# Designing an antibody Fv against the helical face of aureocin

A tyrosine sits in the middle of this site on the bacteriocin aureocin, from an unclassified Streptomyces, with lysines, aliphatic side chains and a tryptophan around it.

The target sequence, possibly a single domain of the protein: MLLHGNGLLRGALKLRLFSEEQEKMAWLKLAYALIKAGAKYGTKFSKWVWANKSTIMKWSSAGYTVAEIVLFIARAIGAA

The starting Fv: VH: EVQLVESGGGLVQPGGSLRLSCAASGYTLDGYDTNWVRQAPGKGLEWMGWIDTDPSITIYADSVKGRFTFSLDTSKSTAYLQMNSLRAEDTAVYYCARGEIGTPPLYWGQGTLVTVSS VL: DIQMTQSPSSLSASVGDRVTITCKASQNVDDDVAWYQQKPGKAPKALIYSASNLQSGVPYRFSGSGSGTDFTLTISSLQPEDFATYYCQQYDPTSSTFGQGTKVEIK

A model of the two together, with the target as the first chain:
Amino acid sequence: MLLHGNGLLRGALKLRLFSEEQEKMAWLKLAYALIKAGAKYGTKFSKWVWANKSTIMKWSSAGYTVAEIVLFIARAIGAA
Amino acid sequence: EVQLVESGGGLVQPGGSLRLSCAASGYTLDGYDTNWVRQAPGKGLEWMGWIDTDPSITIYADSVKGRFTFSLDTSKSTAYLQMNSLRAEDTAVYYCARGEIGTPPLYWGQGTLVTVSS
Amino acid sequence: DIQMTQSPSSLSASVGDRVTITCKASQNVDDDVAWYQQKPGKAPKALIYSASNLQSGVPYRFSGSGSGTDFTLTISSLQPEDFATYYCQQYDPTSSTFGQGTKVEIK
Repeated sequence: MLLHGNGLLRGALKLRLFSEEQEKMAWLKLAYALIKAGAKYGTKFSKWVWANKSTIMKWSSAGYTVAEIVLFIARAIGAA
Repeated sequence: EVQLVESGGGLVQPGGSLRLSCAASGYTLDGYDTNWVRQAPGKGLEWMGWIDTDPSITIYADSVKGRFTFSLDTSKSTAYLQMNSLRAEDTAVYYCARGEIGTPPLYWGQGTLVTVSS
Repeated sequence: DIQMTQSPSSLSASVGDRVTITCKASQNVDDDVAWYQQKPGKAPKALIYSASNLQSGVPYRFSGSGSGTDFTLTISSLQPEDFATYYCQQYDPTSSTFGQGTKVEIK
């Protein structure tokens, strides 16, 4: 709970901005790994990755591997 | 044929600013990573980061973060590198290069020289 | 950041020689390594991507190998046009690094 004065609120804002940068970098690394692993499925696969960040992040947070997520995407685009 | 041509290099004093252009032809900028790479005289290559608009992503190397800004004008098929607060160590040939996420930059421009000297 | 260390920093060779250049990553980079050739006053030219895939239009005497941390560029029979500086690159979308370069000179 961050309900304190300006100093604490500024600290929470700094942590939020740092966390957003970390999430951006983590997402890019995951997207890269998926696109590389799913390269044989072509641009339909890579476009799906970019269009579906929240779904992919949910799968990653649930503990699915890159290989498993590649298969989920391949099924979603009609290639599996 | 994919081509990139850099321009806008020249002599600038320390603390000054300069904007470089990268004119692209043979492809559309959106969906590709426009990379910037520099090479100080007699030295190796230094990656500076990349920009794309589809998806909208900009990544800067730590060495240039805060002082340099990448932008794209897809209607002019041109990428821009805005350099501010220039220092002597920014003296280099600046290249733009086309990549894709998952591949290295495979198509390079000829480079443009920036000299930062008083 | 991932450091890429090339060996040797320079070498002298004759036309027809087999030339081997190595590049070591400070941590695992899978096969995300490219090799470039650069001649004086010119832009780098891509030779190899994904550690071992030959770029279109590059002569077959060029080959790449490796994965993880250890990578090699080989020129099976050096030609006059191959005297240049060669760079490896690891390419992660959030941070990328070039090796310091290997100058291949005529003996």

HC and LC mark the binder's heavy and light chains, numbered sequentially along each chain and not by an antibody scheme. All structures and effects here came from computation, and none was measured in an experiment.

At the start, HC P55, I57 and I59 covered target M25, L28 and W50 between them. HC I101 and LC P93 lay against target Y32, which also hydrogen-bonded to LC D32. LC D31 and D32 both formed salt bridges with target K36. Each candidate was compared with the parent sequence, meaning the best design up to that point.

## CDR-H2 and the light-chain loops

The first candidate combined HC I to M at position 59 with LC D to Q at position 31 and P to I at position 93. Predicted affinity decreased. The old residues had touched target M25 and L28, K36, and Y32 respectively. Glutamine cannot form a salt bridge, but the complex could not be modelled reliably, so the cause stayed open.

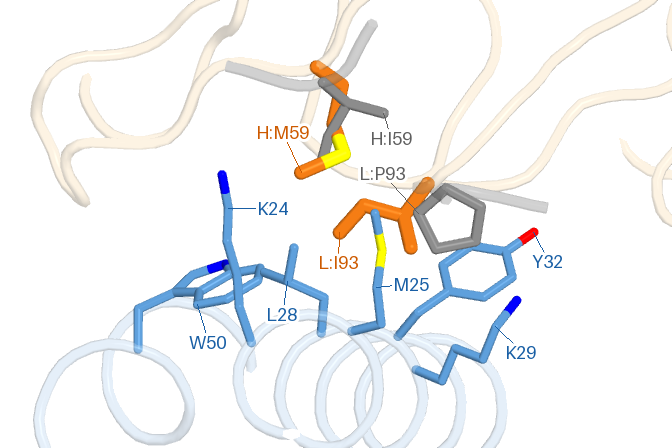
LC P to I at position 93 and HC I to M at position 59 near target M25, L28 and Y32, with old side chains gray, new ones orange and target residues blue. Dashes in these pictures mark polar contacts in a single prediction; the description keeps to bonds found in a majority of the models.

HC I to L at position 57 with LC D to N at position 32 was predicted to be harmful. These modest replacements moved a branch point beside target L28 and W50 and removed a charge beside target K36. No dependable structure emerged to show which mattered.

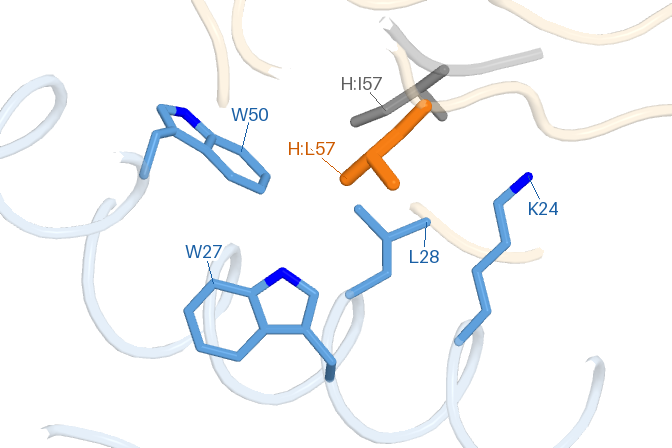
HC I to L at position 57, near target L28 and W50.

HC G to N at position 102 and LC T to P at position 94 were predicted to be tolerated, with essentially no change, and the parent sequence stayed. Proline kept the threonine's contacts with target M25, L28 and K29. Asparagine reached target K36 and HC W50 met target Y32, perhaps offsetting the loss of contacts between LC D32 and target Y32 and between HC I101 and target W50.

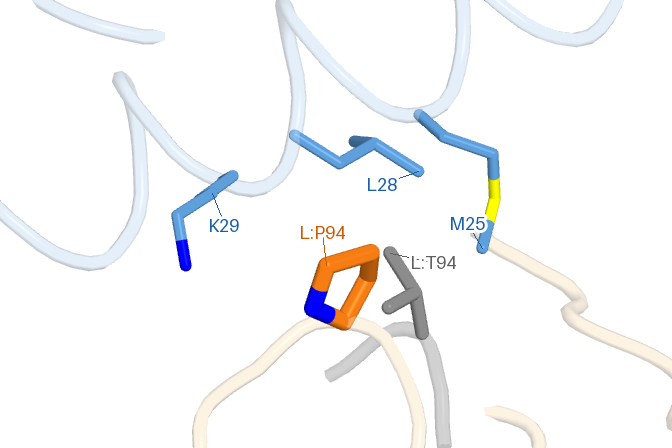
LC T to P at position 94, beside target M25, L28 and K29.

Next came LC D to H at position 31 and D to Y at position 92, together expected to reduce affinity. One aspartate had paired with target K36 and the other had grazed target K29. Removing two negative charges near lysines was a plausible cause, though the new arrangement was too uncertain to inspect.

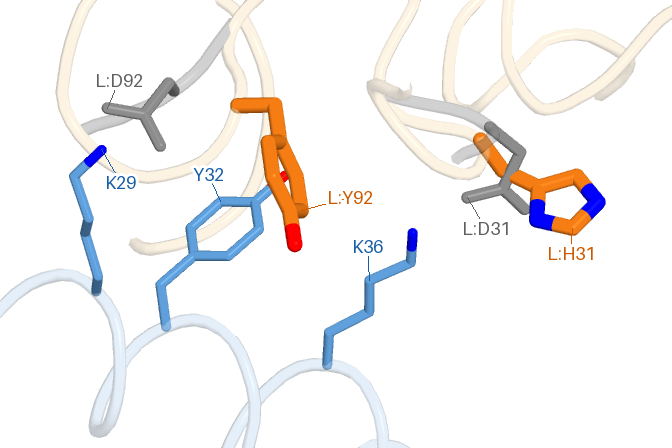
LC D to H at position 31 and D to Y at position 92, overlaid on the parent pose near target K29, Y32 and K36.

## Around target Y32 and K36

Three HC replacements, S to P at position 56, I to Q at position 101 and T to F at position 103, were expected to enhance affinity greatly. Like isoleucine, HC Q101 lay against target Y32 and W50, but it also reached I35 and hydrogen-bonded to W50 with its amide. HC F103 covered target K36 and A39, where threonine had made no lasting contact; a lysine's hydrocarbon stem is a good surface for a ring. HC position 56 remained out of contact.

Target Y32 also switched its hydrogen bond from LC D32 to HC D33 and gained contact with HC W50. No single replacement could be credited, and all three entered the parent sequence.

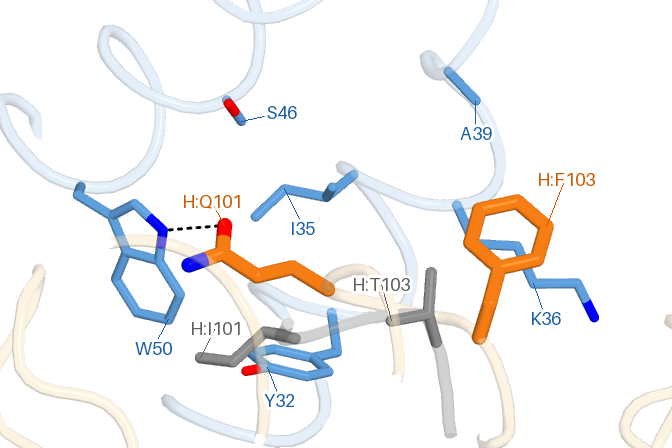
HC I to Q at position 101 and T to F at position 103, with target Y32, I35, K36, A39 and W50.

Predicted affinity decreased with HC I to F at position 57 plus LC D to W at position 32 and S to Y at position 50. HC F57 added contact with target K24, and both new LC rings reached target K36. However, the LC D32 salt bridge disappeared and HC F103 lost target K36 and A39, suggesting that the rings competed for one patch.

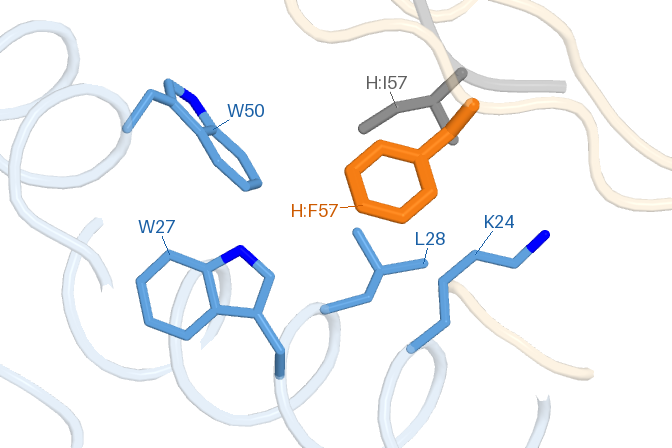
HC I to F at position 57, near target K24, L28 and W50.

HC D to M at position 33, Q to G at position 101 and F to S at position 103 were predicted to be severely damaging. They removed the side chains that hydrogen-bonded to target Y32 and W50, along with the ring over K36 and A39. No trustworthy complex was obtained, consistent with this group anchoring the interface.

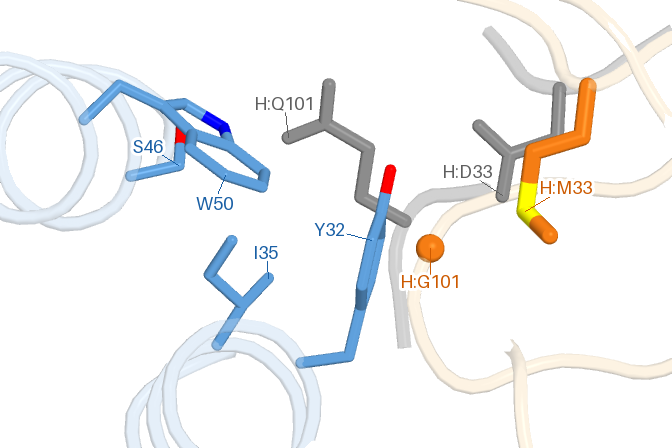
HC Q to G at position 101 and D to M at position 33, near target Y32, I35 and W50.

With HC I to E at position 57 and F to H at position 103, predicted affinity decreased sharply. Glutamate formed a salt bridge with target K24 but gave up L28 and W50. The smaller, more polar histidine lost target K36 and only brushed A39. The new ion pair apparently could not repay the lost hydrophobic contact.

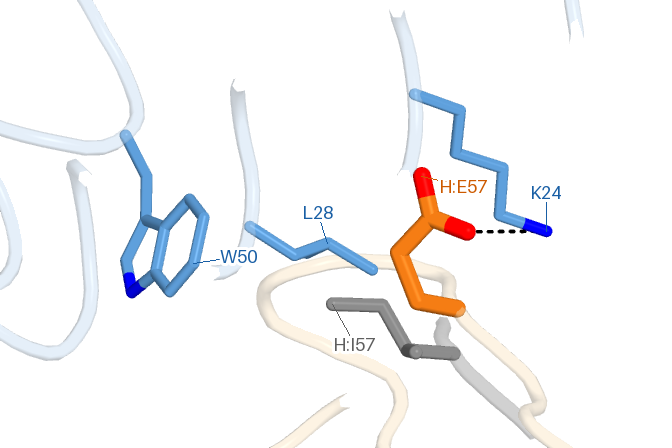
HC I to E at position 57, with target K24, L28 and W50.

Pairing HC Q to L at position 101 with LC Y to W at position 91 was predicted to be very harmful. Leucine still touched target W50 but could not hydrogen-bond to it, and it lost Y32 and I35. LC W91 pressed more closely against target Y32 than its predecessor had, and that target residue's hydrogen bond returned from HC D33 to LC D32. Either replacement may have unsettled the centre of the site.

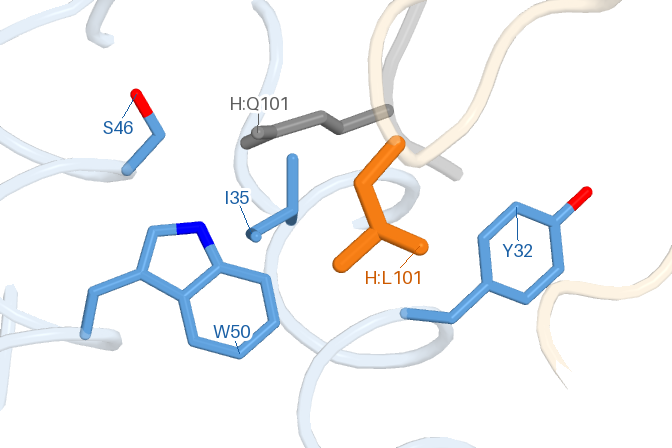
HC Q to L at position 101, near target Y32, I35 and W50.

## CDR-H2 and the lysine-facing loops

HC T to S at position 53 and LC V to L at position 33 were predicted to be helpful. Neither position touched the target consistently before or after, so the contacts offered no explanation, although an effect on loop shape was possible. Both were carried into the parent sequence.

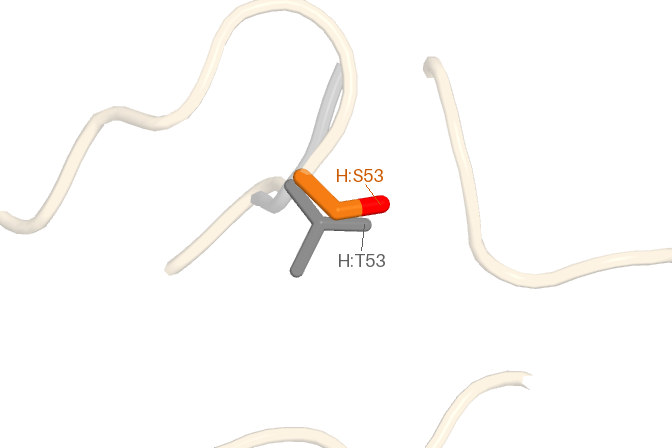
HC T to S at position 53, with no target residue close enough to draw.

The next candidate carried HC I to Y at position 57 with LC Y to E at position 91 and D to P at position 92. It was expected to reduce affinity substantially. HC Y57 kept target L28 and W50 and hydrogen-bonded to W27, while LC E91 paired with target K36. Yet proline erased the salt bridge that LC D92 by then made with target K29, and LC T94 lost target L28. Those losses may have outweighed the additions.

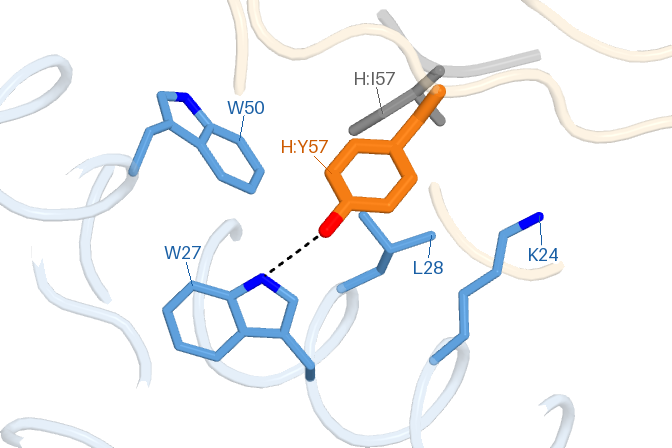
HC I to Y at position 57, among target K24, W27, L28 and W50.

Predicted affinity fell steeply after HC P to A at position 55, LC D to G at position 32 and LC T to G at position 94. The old side chains had met target W50, K36, and the M25, L28 and K29 patch respectively. Trimming them probably cost both contact and loop rigidity, but no binding mode could be assigned with confidence.

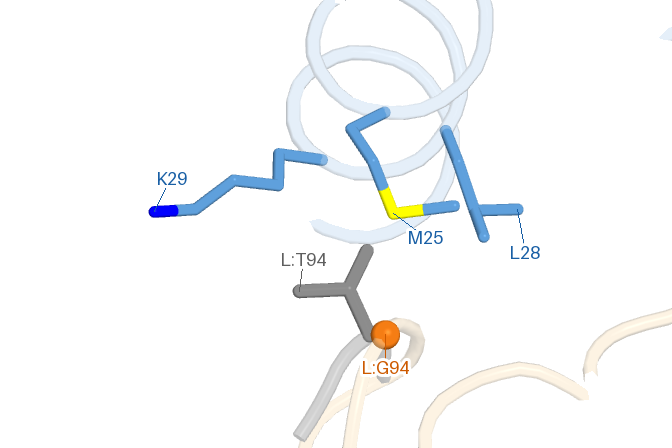
LC T to G at position 94, near target M25, L28 and K29.

HC I to L at position 57 returned, now with LC D to F at position 31 and S to K at position 50, and the set was predicted to be highly damaging. Leucine held target W50 but missed L28. LC F31 lost the salt bridge to target K36, and LC K50 made no stable contact, possibly because that same lysine repelled it.

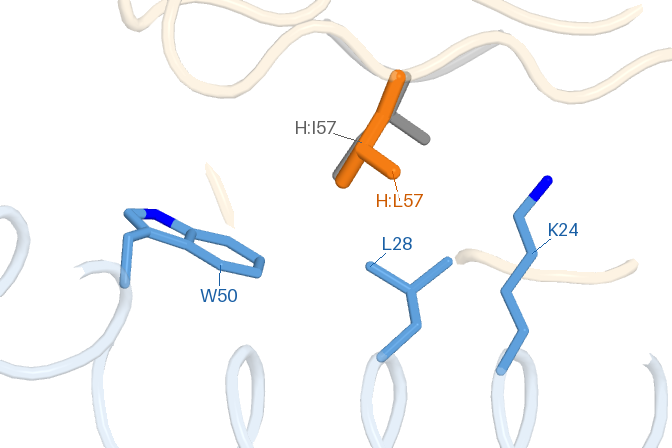
HC I to L at position 57, with target K24, L28 and W50.

HC W to Y at position 50 together with I to W at position 57 was expected to reduce affinity. The new tryptophan added target K24 and W27, but the smaller HC Y50 only skimmed target L28 and Y32, and LC T94 lost L28. Contact at the rim seemed a poor substitute for contact at the centre.

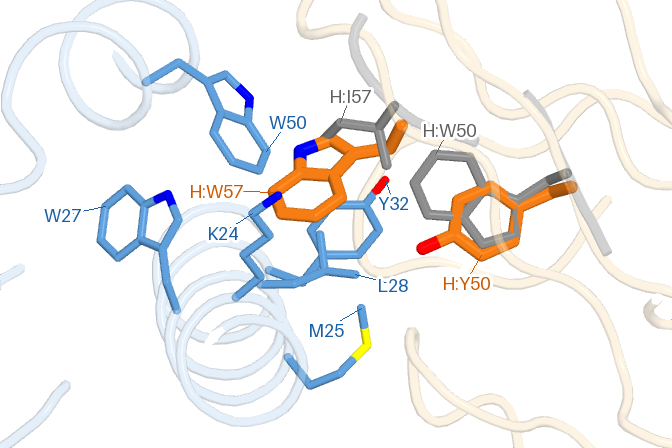
HC I to W at position 57 and W to Y at position 50, around target W27, L28, Y32 and W50.

A large decrease in predicted affinity followed HC F to R at position 103 and LC D to Y at position 32. Arginine abandoned target K36 and A39, as might be expected of a positive charge near lysine. The new LC tyrosine touched target K36 but could not replace the salt bridge.

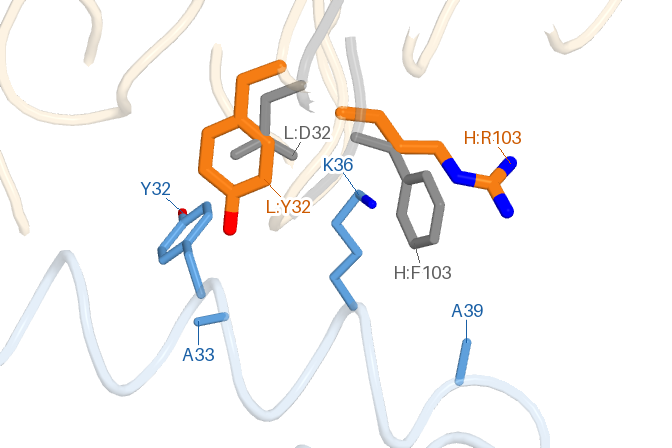
LC D to Y at position 32 and HC F to R at position 103, near target K36 and A39.

HC G to N at position 31, D to I at position 52 and G to S at position 99 were predicted to be advantageous and joined the parent sequence. Of the three, only HC I52 reached the target, lightly touching Y32. HC Q101 lost its packing against target W50 but kept the hydrogen bond. The contacts explained little, though replacing glycines can stiffen loops.

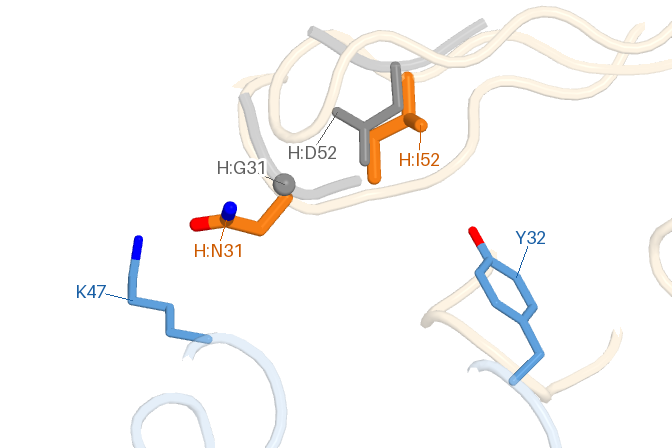
HC D to I at position 52 and G to N at position 31, near target Y32 and K47.

HC I to D at position 57 with LC D to F at position 32 was predicted to be strongly harmful. Like glutamate earlier, HC D57 traded target L28 and W50 for a salt bridge with K24. LC F32 touched target A33 and K36 but lost the ion pair. Both positions had probably received the opposite of the chemistry that suited them.

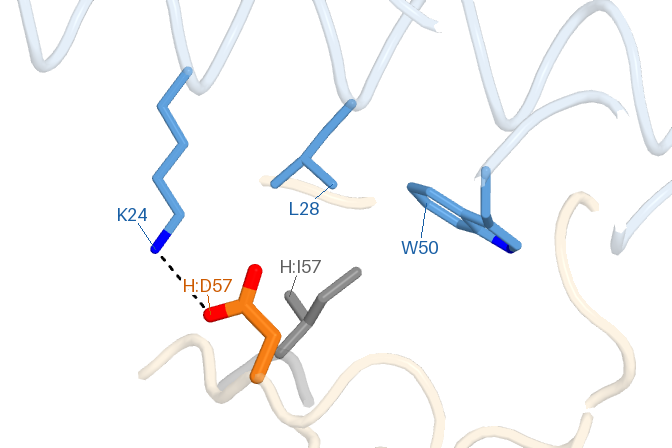
HC I to D at position 57, near target K24, L28 and W50.

## The whole interface

The best design carried HC N31, I52, S53, P56, S99, Q101 and F103, plus LC L33. Its complex was modelled with confidence, and its predicted affinity was far above that of the start.

Its sequence: VH: EVQLVESGGGLVQPGGSLRLSCAASGYTLDNYDTNWVRQAPGKGLEWMGWIISDPPITIYADSVKGRFTFSLDTSKSTAYLQMNSLRAEDTAVYYCARSEQGFPPLYWGQGTLVTVSS VL: DIQMTQSPSSLSASVGDRVTITCKASQNVDDDLAWYQQKPGKAPKALIYSASNLQSGVPYRFSGSGSGTDFTLTISSLQPEDFATYYCQQYDPTSSTFGQGTKVEIK

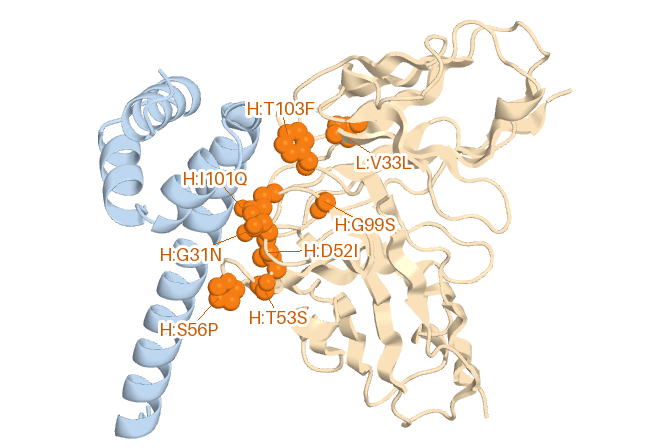
The complete complex, with the target pale blue, the binder pale orange and side chains that differ from the start as orange spheres.

Because replacements always came in groups, preferences at single positions remained inferences. At the centre, the predictions favored HC D33 hydrogen-bonding to target Y32, with HC W50 and LC P93 enclosing Y32 and L28. They favored glutamine at HC 101, reaching target Y32, I35 and W50, and a nonpolar ring at HC 103 over target K36 and A39.

Across target M25, L28 and W50, they favored compact side chains: HC P55, I57 and I59, with threonine or possibly proline at LC 94. The target lysines were best matched by acids, LC D31 and D32 for K36 and LC D92 for K29.

The predictions disfavored candidates that removed those acids, put positive charge near target K36, shrank the central side chains, or exchanged HC I57 for a ring, an acid or even leucine.